The target is a bacterial carrier domain-containing protein.

Target sequence: MTEQEIFAVLRRHLLDVLPELDESRIQLDRSMKDLGANSIDRMDVVIGVQDELGVNVPTSAMKDVHDLRSLVVALQAHS

Starting minibinder: SSEEESEESEEEEEERLKRIAELKEQIKNGELSPEEGLKEIIELLSEAESESELDATLDVAMLFYRLNRKTFEKIGSPKLYEALKEIFSYLF

Predicted complex (target, then binder):
């Protein structure tokens, strides 16, 4: 899958978990924390995206994730 | 002596890694309640002495939550919620 396709999946899960989130704020240079996701919200988003894509990103790779772009890259690398 | 202590430390690390692997299998087999699983995960996190042990334990924590997400939501226990929040803060 392309980065843009993965980002589209991620956007849907962010809106599902944070229904009050303004869709226009979902940009690749933002972190989930910037968007108002607490630690459980962030886990719910990540697990939901991983389940939909059929991928598993190890925690060692998650340490490099600091914004939506780096999360998309990590998801793509482990697909 | 330091040689005996070094050998005991290596045996202790090997035992912790074996326990992490066993916990992962128990979780995959549905053998643990939310309370039991979180207790084991928290103990392993507190005992972790290397990055590898921490990472392996956190991978097990992600798996456990993934497989039991709806059950955690149903229970709604503040104590379980705080434990989850603490564990997940290691990840993001």
């Amino acid at each position: 899958m392309t980065e843009q396709e993965i980002f589209a999946v991620l956007r849907r899960h962010l809106l599902d978990v944070l229904p009050e989130l303004d869709e226009s704020r979902i940009q690749l240079d933002r972190s989930m924390k910037d968007l108002g996701a607490n630690s459980i919200d962030r886990m719910d988003v990540v697990i939901g995206v991983q389940d939909e894509l059929g991928v598993n990103v190890p925690t060692s790779a998650m340490k490099d994730v600091h914004d939506l772009r780096s999360l998309v890259v990590a998801l793509q690398a482990h697909s | 002596s330091s040689e005996e202590e070094s050998e005991e430390s290596e045996e202790e690390e090997e035992e912790r890694l074996k326990r992490i692997a066993e916990l992962k299998e128990q979780i995959k087999n549905g053998e643990l309640s939310p309370e039991e699983g979180l207790k084991e995960i928290i103990e392993l996190l507190s005992e972790a002495e290397s990055e590898s042990e921490l990472d392996a334990t956190l991978d097990v924590a992600m798996l456990f939550y993934r497989l039991n997400r709806k059950t955690f939501e149903k229970i709604g226990s503040p104590k379980l919620y705080e434990a989850l929040k603490e564990i997940f803060s290691y990840l993001f």

Everything said here about structures and binding comes from computational prediction, not measurement.

What happens when the binder has isoleucine in place of Leu91 and leucine in place of Phe92?

Result: Predicted binding is greatly improved. Ile91, on helix 4, keeps leucine's contacts with target Met43 and Thr59 and adds target Met62. At the binder's tip, Leu92 still lies against target Arg42, Val46 and Met62, but also reaches Val65 and makes a backbone hydrogen bond to Arg42. These aliphatic side chains may fit the largely nonpolar patch more snugly, though neither can be credited alone. Both are carried forward.

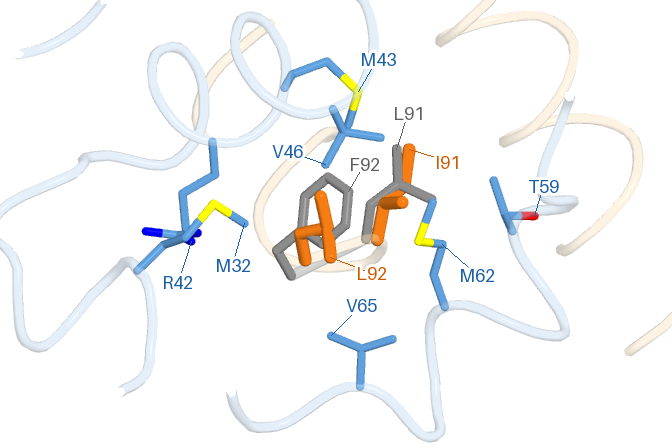
Ile91 and Leu92 near target Arg42, Met43, Val46 and Met62, with old side chains in gray, new ones in orange and target residues in blue. These views use one predicted model apiece and draw its polar contacts as dashes; the text follows the consensus of the predictions, so the two can differ.

How does that design fare with lysine in place of Arg69 and methionine in place of Leu92?

Result: Predicted binding is essentially unchanged. Lys69, on helix 3, preserves the salt bridge to target Asp44. Met92 keeps the backbone bond and the contact with target Val46, trading its other packing for target Met32 and Met43. Each replacement conserves the original chemistry, and neither is kept.

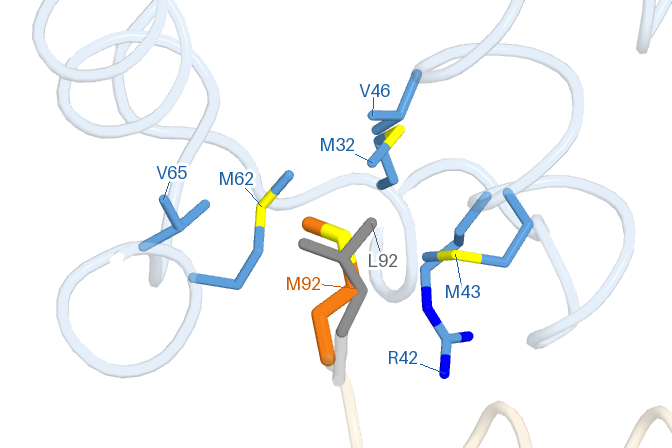
Methionine in place of Leu92, with target Met32, Arg42, Met43 and Val46.

What follows from asparagine in place of Asp55 and glutamate in place of Arg69, both on helix 3?

Result: This step greatly reduces predicted binding. Asn55 retains the backbone hydrogen bond to target Thr59 and the contact with Ser60, but loses the salt bridge to Lys63. Glu69 puts a negative charge beside target Asp44, plausibly turning attraction into repulsion. A new hydrogen bond from binder Tyr81 to target Asn38 does not compensate, and the pair is dropped.

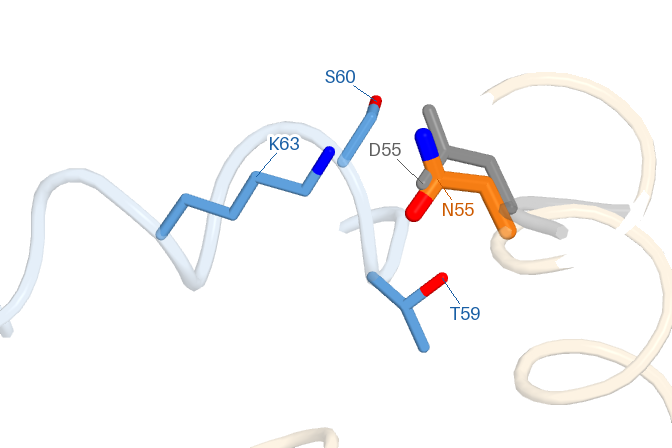
Asparagine in place of Asp55, with target Thr59, Ser60 and Lys63.

What is the effect of tyrosine in place of Asp55, lysine in place of Glu73 and glutamate in place of Tyr81?

Result: Predicted binding is improved. Tyr55 keeps the backbone bond and lies against target Thr59 as well as Ser60. Lys73, on helix 3, forms a salt bridge to target Asp44 where glutamate had no steady contact. Glu81, on helix 4, touches target Ile40 as tyrosine did. Binder positions 51 and 55 both lose their salt bridges to target Lys63, so the added packing and charge pairing may outweigh them. All three replacements enter the best design so far.

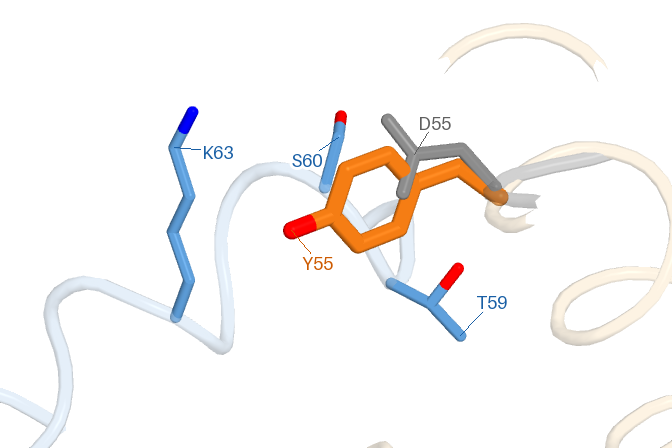
Tyrosine in place of Asp55, with target Thr59, Ser60 and Lys63.

How does helix 3 respond to tyrosine in place of Leu58, alanine in place of Met62 and leucine in place of Lys73?

Result: The step leaves predicted binding about unchanged. Tyr58 still meets target Thr59, and even the small Ala62 reaches target Met43. Leu73 gives up its salt bridge to target Asp44, perhaps tolerably because binder Arg69 remains. Other contacts shift both ways: binder Tyr55 loses its backbone bond but gains contact with target Lys63. Nothing is kept.

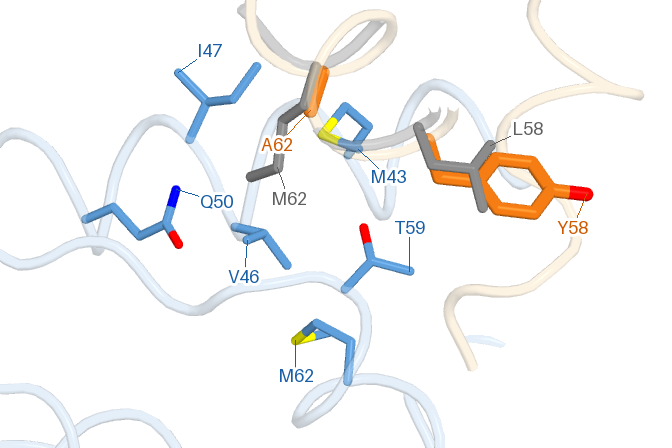
Ala62 and Tyr58 of the binder, with target Met43, Ile47 and Thr59.

What comes of aspartate in place of Glu51, tryptophan in place of Met62 and histidine in place of Arg69?

Result: Predicted binding is sharply reduced. On helix 3, Glu51 only grazed target Lys63, and Asp51 has no steady partner. His69 loses the salt bridge to target Asp44. Trp62 spreads beyond target Met43 onto Val46, Ile47, Gln50, Thr59 and Met62, but more contact need not mean a better fit, and its bulky ring may crowd the interface. The set is discarded.

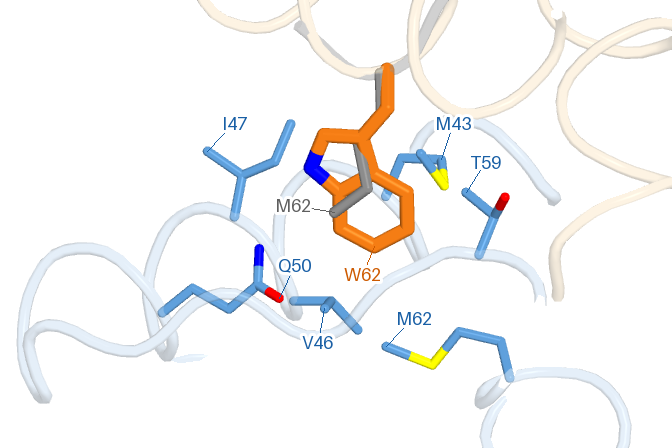
Tryptophan in place of binder Met62, with target Met43, Val46, Ile47 and Gln50.

What about glutamine in place of Glu51, histidine in place of Tyr65 and phenylalanine in place of Arg69?

Result: Here predicted binding is greatly reduced. Neither Gln51 nor Phe69 holds a steady contact, so Arg69's salt bridge is gone. Tyr65, on helix 3, lay across target Met43, Asp44 and Ile47 and hydrogen-bonded to Asp44. The smaller His65 keeps that bond but packs only against Ile47. Weakening these neighboring anchors together probably explains the loss, and none of the replacements stays.

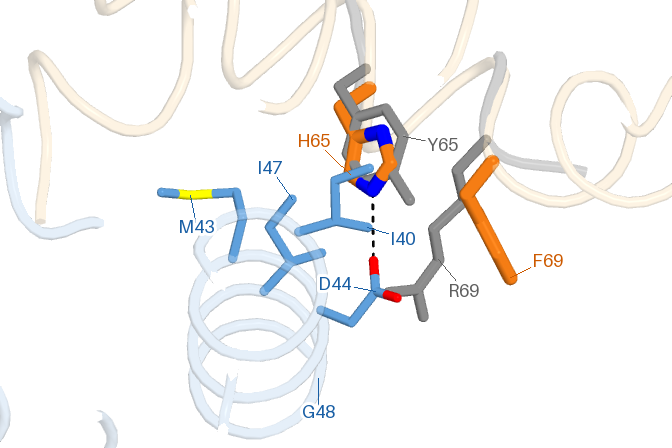
His65 and Phe69 of the binder, with target Met43, Asp44 and Ile47.

What does the design make of alanine in place of Glu14 and valine in place of Met62?

Result: Predicted binding stays about unchanged. Position 14, on helix 1, has no steady target contact either way. Val62 meets target Met43 as methionine did, suggesting that a modest nonpolar side chain suffices there. Neither replacement is adopted.

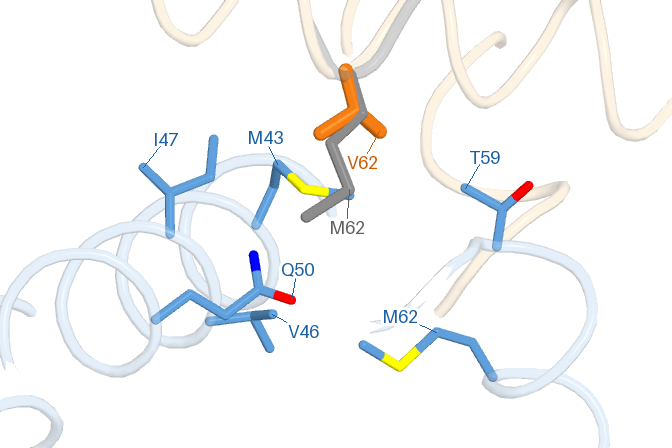
Valine in place of binder Met62, with target Met43, Val46 and Ile47.

What happens with aspartate in place of Glu51, glutamine in place of Tyr55 and histidine in place of Arg66, all on helix 3?

Result: The net effect is essentially unchanged predicted binding. Binder Asp51 now forms a salt bridge to target Lys63. Gln55 trades packing against target Thr59 for added hydrogen bonds to Thr59 and the Ser60 backbone. His66 stays against target Ile47, while a hydrogen bond replaces arginine's salt bridge to target Asp51. Gains and losses appear to balance, and the best design so far stands.

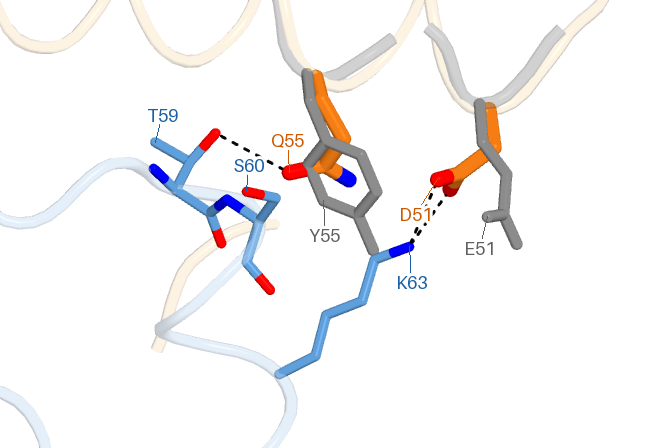
Gln55 and Asp51 of the binder, with target Thr59, Ser60 and Lys63.

How does the binder fare with glycine in place of Tyr65, histidine in place of Glu81 and aspartate in place of Leu84?

Result: Predicted binding is greatly reduced. Gly65 has no side chain to cover target Met43 or bond to Asp44, and glycine can also destabilize a helix. On helix 4, His81 and Asp84 both leave target Ile40, while binder Lys85 loses Ile40 and its backbone bond to target Ser39. Contacts erode on both helices, so no single cause can be assigned. The set is dropped.

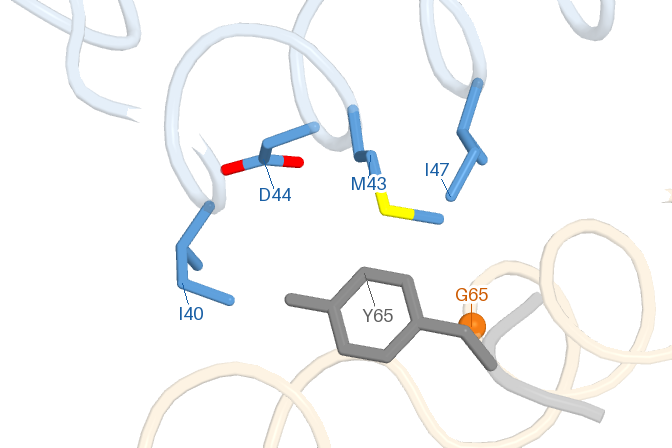
Glycine in place of Tyr65, with target Ile40, Met43, Asp44 and Ile47.

What is the effect of leucine in place of Glu4 and arginine in place of Gln26?

Result: Predicted binding is effectively unchanged. Both positions lie on helix 1 and make no steady target contact before or after, which probably explains the indifference. Neither replacement is kept.

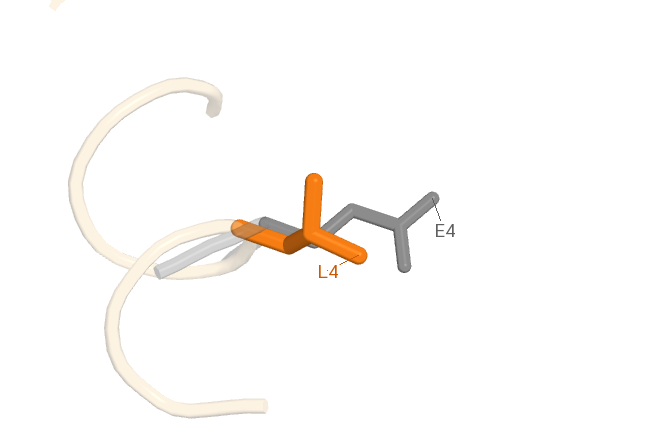
Leucine in place of Glu4, with no target residue near enough to draw.

What follows from phenylalanine in place of Tyr65, glutamate in place of Leu84 and histidine in place of Leu92?

Result: The combination leaves predicted binding much reduced. Phe65 lacks the hydroxyl that bonded to target Asp44 and only brushes Ile47. Glu84 scarcely reaches target Ile40. His92 holds the backbone bond to target Arg42 but loses all of leucine's packing, including against Val46. Polar side chains seem poorly suited to these nonpolar surfaces, though the loss at position 65 may matter as much. All are discarded.

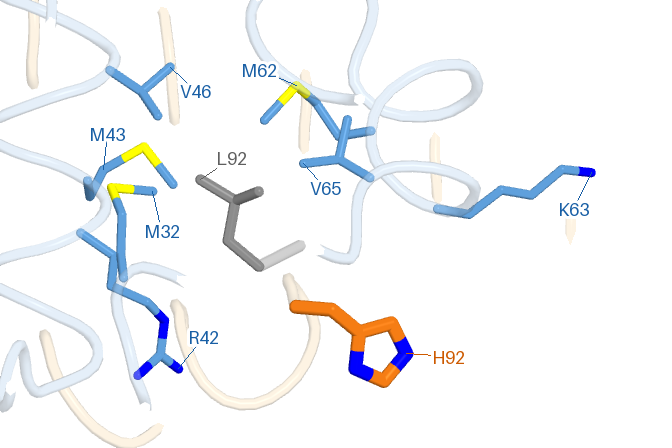
Histidine in place of Leu92, with target Arg42, Val46, Met62 and Val65.

What comes of tyrosine in place of Leu58, methionine in place of Leu84 and histidine in place of Phe88?

Result: Predicted binding is heavily reduced. Tyr58 still meets target Thr59 and was tolerated earlier, which points toward helix 4. There, Met84 shifts from target Ile40 to Met43. His88 keeps phenylalanine's contacts with target Ser39 and Met43 and bonds to the Ser39 backbone, but also leaves Ile40. Uncovering that hydrophobic side chain is a likely cost, and the set is not retained.

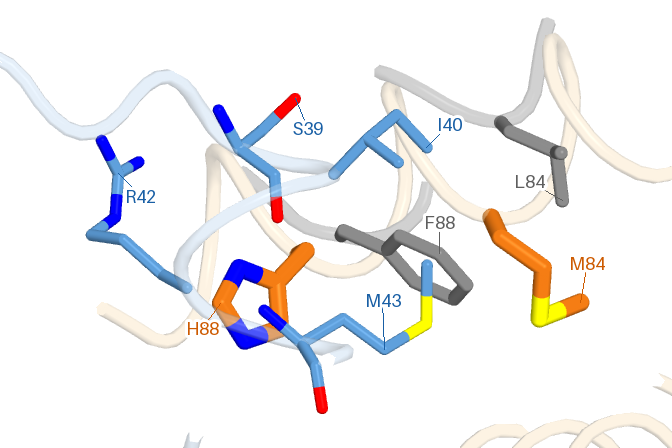
His88 and Met84 of the binder, with target Ser39, Ile40 and Met43.

What about tryptophan in place of Glu51, arginine in place of Tyr55 and histidine in place of Lys85?

Result: This step greatly reduces predicted binding. The complex cannot be modelled reliably, so the new contacts are unknown. Previously, Tyr55 rested on target Thr59 and Ser60, and Lys85 engaged target Ser39 and Ile40. Arg55 might be repelled by nearby target Lys63, but that is conjecture. None is carried forward.

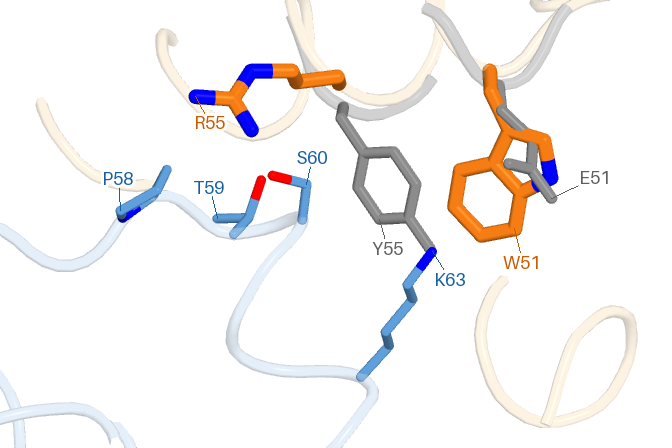
Arg55 and Trp51 laid onto the earlier design's pose, with target Thr59, Ser60 and Lys63.

What happens with isoleucine in place of Met62, glutamate in place of Ser89 and isoleucine in place of Leu92?

Result: Predicted binding remains about unchanged. Ile62 extends from target Met43 to Ile47 and Thr59. Glu89, on helix 4, forms a salt bridge to target Arg42, where serine only grazed Ser39. Ile92 keeps the backbone bond and exchanges target Met62 for Met32 and Met43. The contacts do not explain why these additions bring no gain, and the replacements are left out.

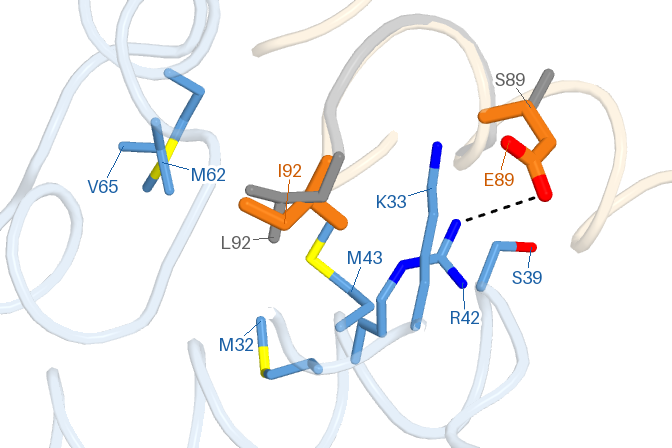
Ile92 and Glu89 of the binder, with target Met32, Arg42 and Met43.

How does the design respond to histidine in place of Arg69 and phenylalanine in place of Glu81?

Result: The pair leaves predicted binding essentially unchanged. His69 gives up the salt bridge to target Asp44 and settles against Ile47, while Phe81 maintains the contact with target Ile40. Arg69 thus seems dispensable with binder Tyr65 and Lys73 present, which makes Trp62 the stronger suspect in the earlier step containing His69. Neither replacement is kept.

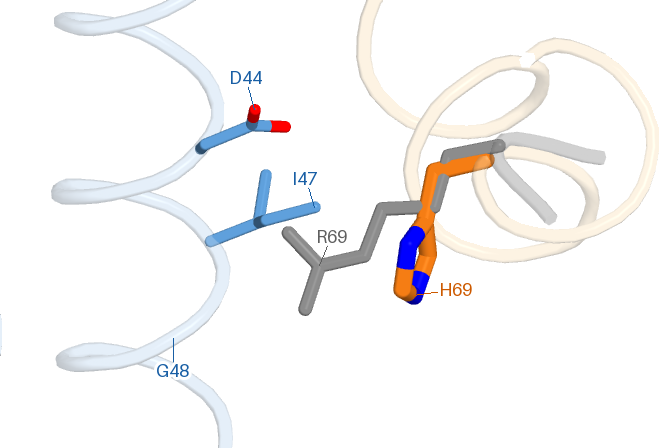
Histidine in place of Arg69, with target Asp44, Ile47 and Gly48.

What is the effect of glutamate in place of both Arg19 and Ile42 in the binder?

Result: Predicted binding is about unchanged. These positions, on helices 1 and 2, have no steady target contact in either form, so the added negative charge is probably too remote to matter. The best design so far stands.

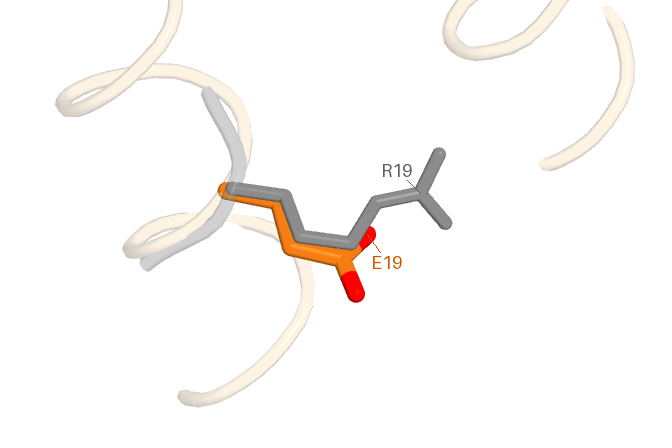
Glutamate in place of Arg19, with no target residue near enough to draw.

What follows from glycine in place of Arg66 and aspartate in place of Leu84?

Result: Predicted binding is reduced. Gly66 loses the salt bridge to target Asp51 and hardly reaches Ile47. Asp84 still touches target Ile40 and hydrogen-bonds to Ser39, but binder Lys85 loses its hold on both. The missing arginine and the charge beside Ile40 could each contribute, and both replacements are dropped.

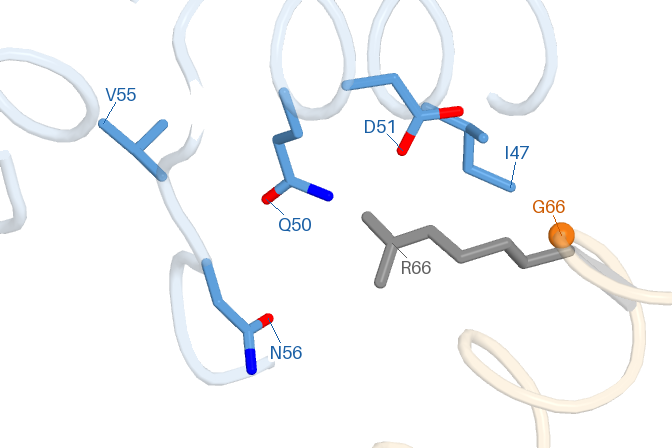
Glycine in place of Arg66, with target Ile47, Gln50 and Asp51.

The best design overall carries Tyr55, Lys73, Glu81, Ile91 and Leu92. Its predicted binding is greatly improved over the start, and its interface is modelled with confidence.

Final sequence: SSEEESEESEEEEEERLKRIAELKEQIKNGELSPEEGLKEIIELLSEAESESELYATLDVAMLFYRLNRKTFKKIGSPKLEEALKEIFSYIL

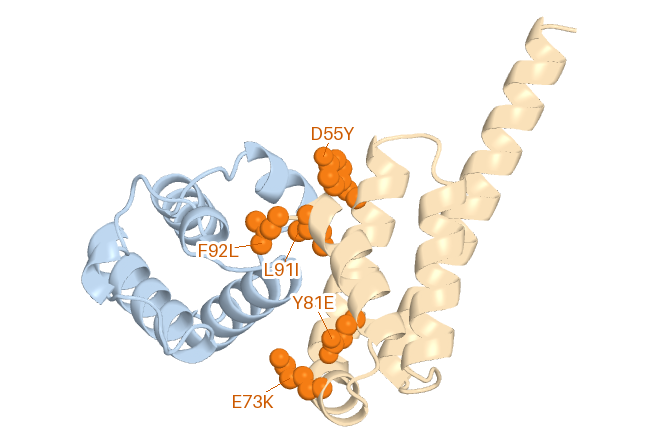
The whole final complex, with the target in pale blue, the binder in pale orange and the side chains that differ from the start as orange spheres.

The predictions favor a binder whose helices 3 and 4 cover the target's nonpolar Ile40, Met43, Val46 and Ile47. On helix 4, they favor Leu84 and Phe88 against target Ile40, followed by Ile91 and a flexible or branched nonpolar residue at position 92, whose backbone bonds to target Arg42. On helix 3, they favor Tyr65, combining packing with a hydrogen bond to target Asp44, and a small or medium nonpolar side chain at position 62. Every step that replaces Tyr65 or Leu84 reduces predicted binding, though always alongside other replacements.

Around this core, the predictions favor a positive charge at binder position 69 or 73 for target Asp44, and arginine or histidine at 66 for target Asp51. Tyrosine or glutamine at 55 suits target Thr59 and Ser60, next to the hydrogen bonds from binder Asp59 to target Thr59. They disfavor a negative charge facing target Asp44, tryptophan at binder position 62, glycine at 65 or 66, and polar side chains at 84, 88 or 92.